Interviewer: A tryptophan sits on a helix at this site, near several leucines, in a bacterial GIY-YIG domain-containing protein. The binder is a nanobody, and numbering runs sequentially along each chain.

The target is: MKSPCVYILSSKTKVLYIGVTSDLEARLWQHKQKKIPGFTTKYDITTLVHLELLPDMMQAIAREKQLKGWVRAKKIALILEHNPHWEDLSESWYRNSIIIPRDPSTSSG

The starting nanobody is: QVQLVESGGALVQPGGSLRLSCAASGFTVSLFKMRWYRQAPGKEREWVAGMTPARGRTSYEDSVKGRFTISRDDARNTVYLQMNSLKPEDTAVYYCNVYSIIDYWGQGTQVTVSS

How do they meet?

Designer: Every structure and effect here comes from a computed prediction of the interface, with nothing measured. The binder's CDR1 loop covers that tryptophan, W93, and target L51 and L53. CDR2 reaches target L89 and E87, while CDR3 follows the target from E52 to P55. This design is our first baseline, which any better variant replaces.

Interviewer: Would you expect S30D, L31F and Y104N together to weaken binding?

Designer: Yes, weaker binding is expected. In the baseline, binder L31 touches target L51, L89 and W93, binder Y104 rests on target L53, and binder S30 makes little contact. The variant has no reliable pose, so I can't single out a cause.

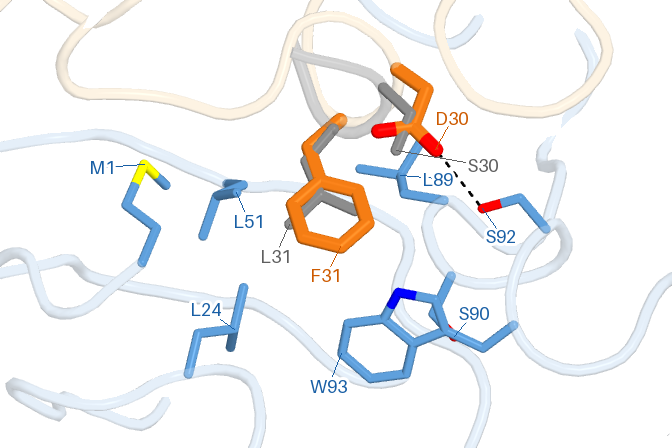
L31F and S30D near target L51, L89 and W93, with old side chains gray, new ones orange and target residues blue. These views use one predicted model apiece and draw its polar contacts as dashes; the text goes by what most predictions agree on, which may be fewer bonds.

Interviewer: Rate T28I with A54K: helps, hurts or neutral?

Designer: Hurts, by prediction. Binder T28 lies against target W93, and binder A54 against target L89. A long, charged lysine may suit that leucine poorly, but the variant's placement is too uncertain to tell.

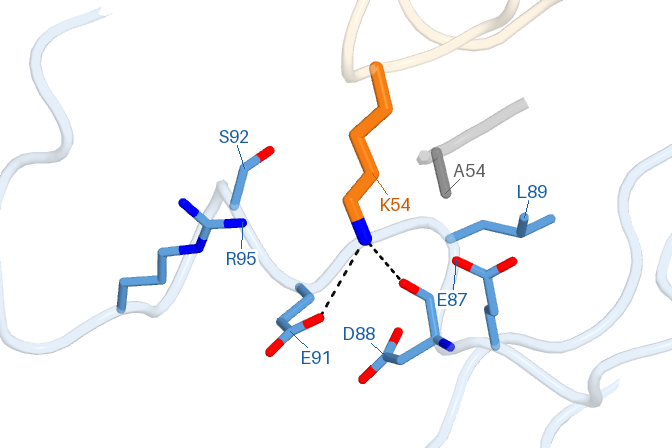
A54K beside target E87, L89 and E91.

Interviewer: Would you keep or drop L31F with I102L?

Designer: Keep it as the new baseline; predicted binding improves greatly. The pose shifts, and binder F31 retains target L51 and W93 while exchanging L89 for L24, E25, L28 and S90. The larger ring probably fills this mostly hydrophobic pocket better. Binder L102 meets target P55, as isoleucine does. Binder G26 and T28 gain hydrogen bonds to target S3 and E25 respectively, and binder Y99 reaches target H82. The contacts point toward F31, though neither mutation appears alone.

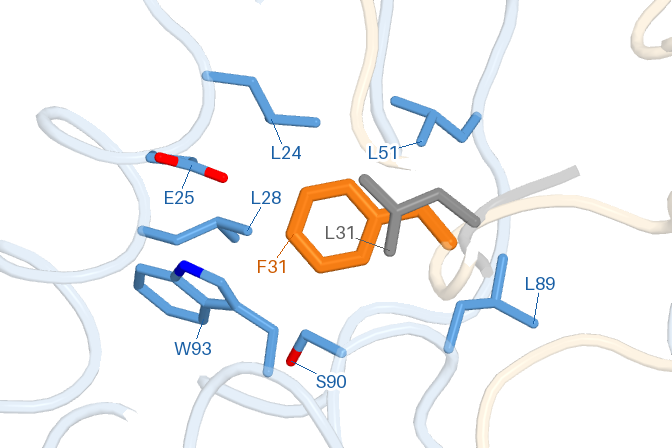
L31F among target L24, L28, L51 and W93.

Interviewer: Is the binder predicted to attach better after G26H, S100D and I101Y?

Designer: No, it is predicted to attach far less well. In the baseline, binder G26 bonds backbone to backbone with target S3, binder S100 bonds to the backbone of target L53, and binder I101 touches target E52. Aspartate near that glutamate might be repelled, but there is no dependable pose to check.

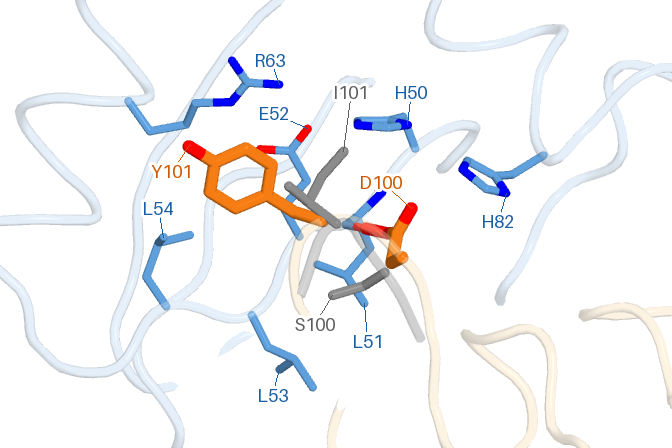
S100D and I101Y near target E52, L53 and L54.

Interviewer: Should S30T with Y104T be avoided?

Designer: Yes, predicted binding drops sharply. Binder S30 only grazes the target, whereas binder Y104 lies against target L53 and hydrogen-bonds to its backbone. Threonine may be too short to do the same, although the new contacts are uncertain.

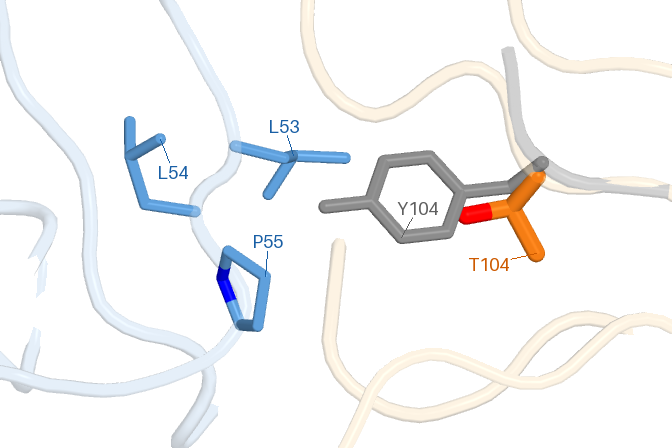
Y104T laid onto the earlier pose, beside target L53, L54 and P55.

Interviewer: Is weaker binding expected from F31L with R57Y?

Designer: Yes, much weaker binding is predicted. Binder L31 returns to target L51, L89 and W93, giving up L24, E25, L28 and S90, and the hydrogen bonds CDR1 had gained disappear. Binder Y57 touches target H85 in place of a salt bridge to target E87. Either loss could matter.

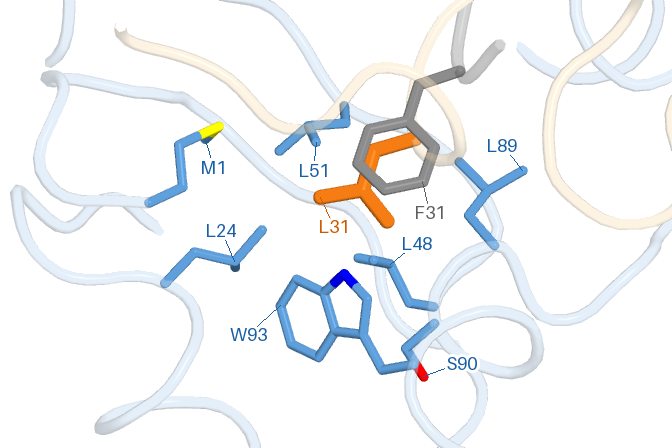
F31L among target L24, L51, L89 and W93.

Interviewer: How do you rate F31K, F32D and Y104W?

Designer: They hurt predicted binding badly, and no trustworthy pose emerges. Binder F31 occupies the pocket in the baseline, with binder F32 on target L51 and L53, and binder Y104 also on L53. Burying charges among those leucines is probably costly, and the tryptophan's effect can't be separated.

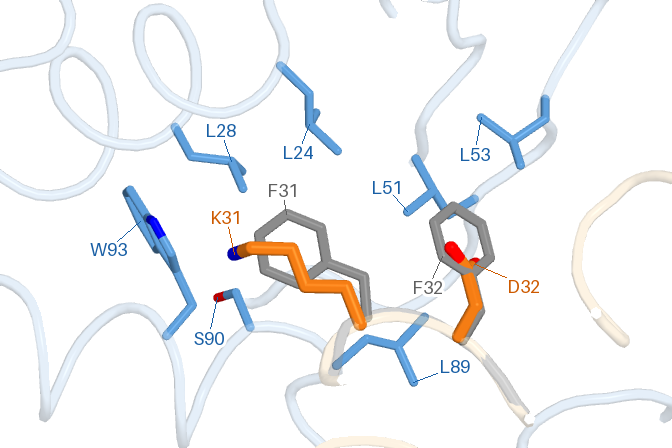
F31K and F32D laid onto the earlier pose, near target L51, L53 and W93.

Interviewer: Keep or drop F32L with A54G?

Designer: Drop it; predicted binding suffers. Binder L32 still touches target L51 and L53. Binder G54 makes a backbone hydrogen bond to target S92 but lacks the methyl that rests on target L89. That loss, or a looser CDR2, may be the cost, though the contacts don't settle it.

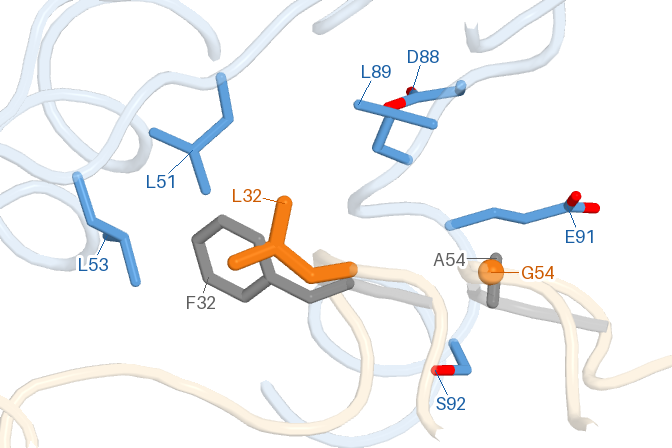
A54G and F32L with target L51, L53, L89 and S92.

Interviewer: After G26M and F31V, is it expected to attach better?

Designer: No, the modelled attachment is far weaker. In a shifted pose, binder V31 reaches only target L51 and W93, suggesting that valine underfills the pocket. Binder M26 keeps a hydrogen bond to target S3 but loses the pairing between backbones. A new bond from binder S30 to target S92 apparently doesn't compensate.

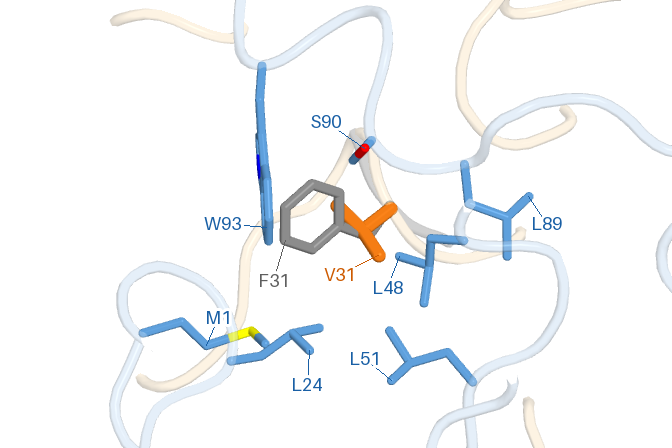
F31V among target L24, L51 and W93.

Interviewer: Should one avoid F31L with R55Y?

Designer: Yes, computed binding falls steeply. The pose moves, leaving binder L31 touching only target W93. Binder Y55 lies against target E91 and S92 but cannot form arginine's salt bridges to target E87 and E91. Both pocket filling and charge pairing seem to suffer.

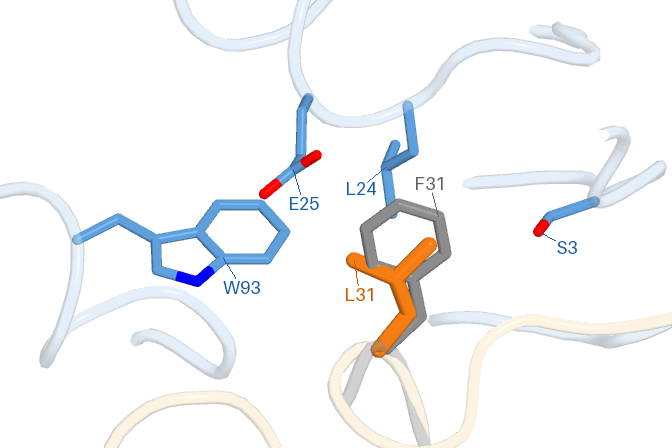
F31L near target L24, E25 and W93, with the old binder laid onto the new pose.

Interviewer: Would you expect S30R, I101G and L102I to weaken binding?

Designer: No, comparable binding is expected, and the baseline stays. Binder G101 and I102 largely let go of target E52 and P55. As the pose shifts, binder R30 hydrogen-bonds to target S92, and binder K33 and R35 reach target H82. Gains and losses appear to cancel.

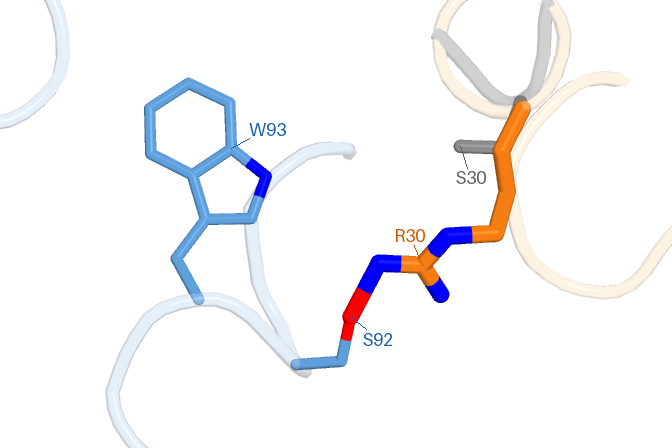
S30R beside target S92 and W93, with the old binder laid onto the new pose.

Interviewer: Does G26Y with P53I help, hurt or do neither?

Designer: It hurts greatly in the prediction. In the baseline, binder G26 pairs with the backbone of target S3, and binder P53 sits on target L89. Glycine and proline both influence loop shape, so replacing them may distort the loops, but without a credible pose that is conjecture.

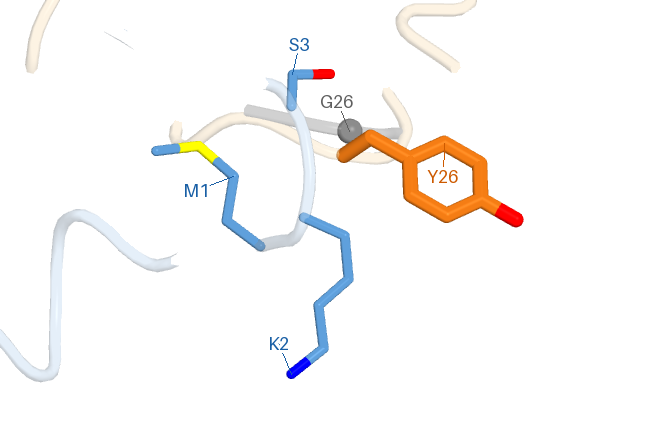
G26Y laid onto the earlier pose, beside target M1, K2 and S3.

Interviewer: Would you keep G26D with F31N?

Designer: Drop it; predicted binding is far worse, with no clear pose. The mutations affect the link to target S3 and the pocket beside target W93. Small, polar asparagine is presumably a poor substitute for a ring among leucines.

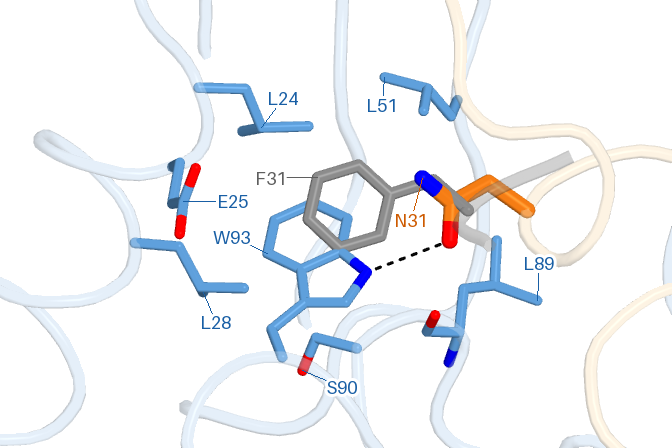
F31N among target L24, L28, L51 and W93.

Interviewer: Is it expected to attach better with Y99V and S100N?

Designer: Yes, it is predicted to attach better, and this becomes the baseline. Binder N100 keeps the hydrogen bond to the backbone of target L53 and also nestles against that residue. Binder V99 mostly withdraws from target H82, and binder Y104 loses target L53. A closer fit at position 100 may help, but the contacts don't fully explain the gain.

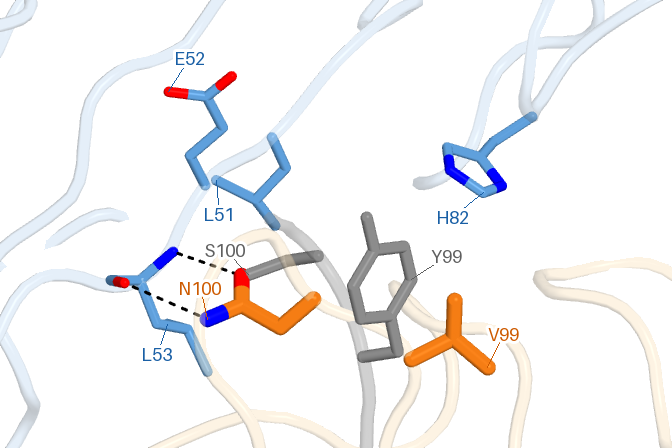
S100N and Y99V with target E52, L53 and H82.

Interviewer: Should N100S with I101G be avoided?

Designer: On this baseline, yes; predicted binding drops a long way. Binder S100 touches target L53 without the hydrogen bond, and binder G101 scarcely reaches target E52, which isoleucine contacts. Binder A54 also loses a backbone bond to target S92. CDR3 may gain flexibility while getting little in return.

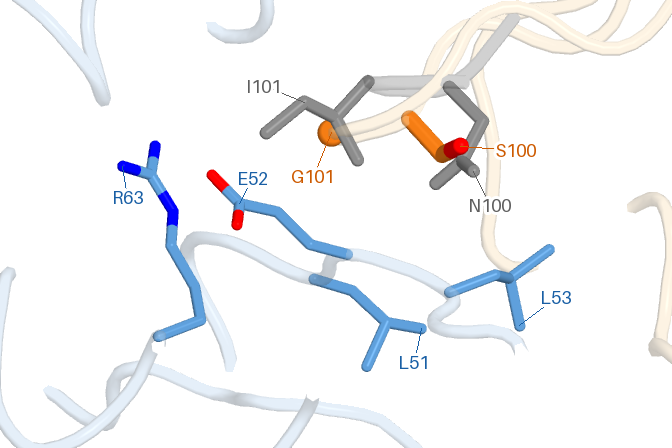
N100S and I101G beside target L51, E52 and L53.

Interviewer: Is weaker binding expected from F32V, N100S and I101G?

Designer: No, better binding is predicted, and all three carry forward. Binder V32 mostly releases target L51 and L53, while binder S100 now hydrogen-bonds to the backbones of both. Binder G101 makes only light contact, but binder L102 adds target L54, and binder Y104 regains target L53.

Only F32V separates this from the previous variant, so it makes the difference in this setting. My inference is that valine, shorter than phenylalanine or leucine, leaves room for the glycine-containing CDR3 to settle along the target strand.

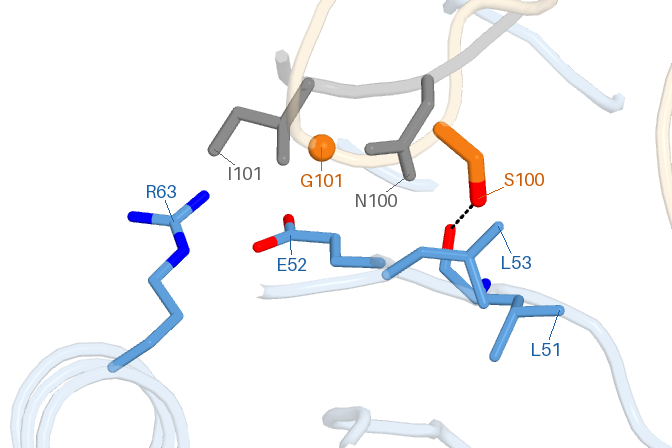
N100S and I101G with target L51, E52, L53 and R63.

Interviewer: What is your rating of S30R with L102I?

Designer: It hurts predicted binding severely. Unlike serine, binder R30 engages target W93 and the backbone of E91. However, binder I102 holds target P55 without L54, binder F31 loses target L51, and binder A54 loses its bond to target S92. The added contacts seem to come at the expense of more useful ones.

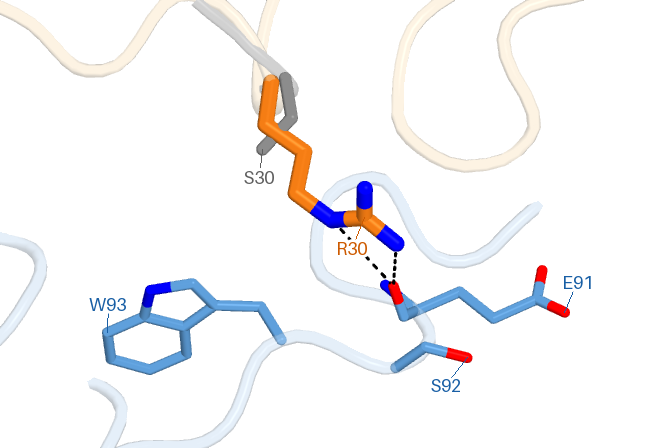
S30R near target E91, S92 and W93.

Interviewer: Keep or drop F27Y, R55K and Y104M?

Designer: Drop them; expected binding is much weaker. In the baseline, binder F27 and Y104 both touch target L53, and binder R55 forms a salt bridge with target E91. Lysine preserves the charge but has different reach and geometry. With no reliable pose, the cause stays open.

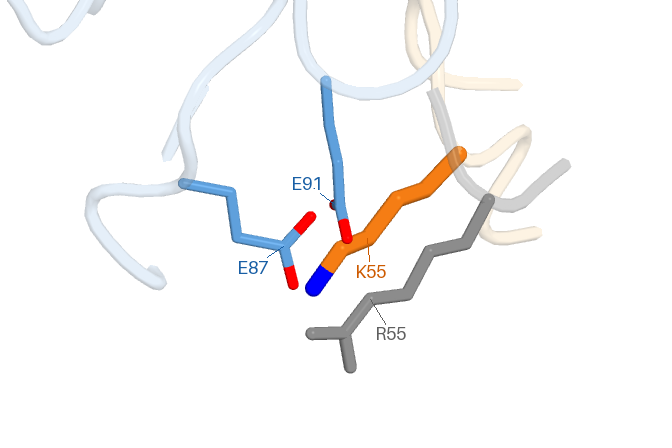
R55K beside target E87 and E91.

Interviewer: Which design comes out best overall?

Designer: The one carrying L31F, F32V, Y99V, I101G and I102L, with position 100 back to serine. It is predicted to bind far better than the start, and its interface is modelled with confidence.

Its sequence is: QVQLVESGGALVQPGGSLRLSCAASGFTVSFVKMRWYRQAPGKEREWVAGMTPARGRTSYEDSVKGRFTISRDDARNTVYLQMNSLKPEDTAVYYCNVVSGLDYWGQGTQVTVSS

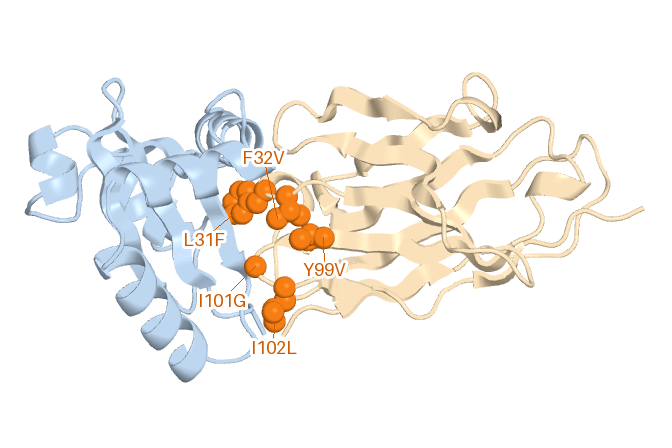
The whole final complex, with the target pale blue, the binder pale orange and side chains that differ from the start as orange spheres.

Interviewer: So what does this target want from a binder?

Designer: The predictions favor phenylalanine at binder position 31, filling the pocket lined by target L24, L28, L51 and W93. They also favor CDR3 lying along the target strand, with binder S100 bonding to its backbone, binder L102 covering target L54 and P55, and binder Y104 on target L53. Binder S100 and G101 do best alongside the small V32, so those positions should be chosen together.

Around that core, the favored design keeps binder G26 and T28 for hydrogen bonds, compact binder P53 and A54 against target L89, and binder R55 and R57 facing target E91 and E87. Support for these is less direct, because they only change alongside other positions.

The predictions argue against smaller, polar or charged residues at binder position 31, against giving up the CDR2 salt bridges, and against gaining peripheral contacts at the cost of the pocket or the strand.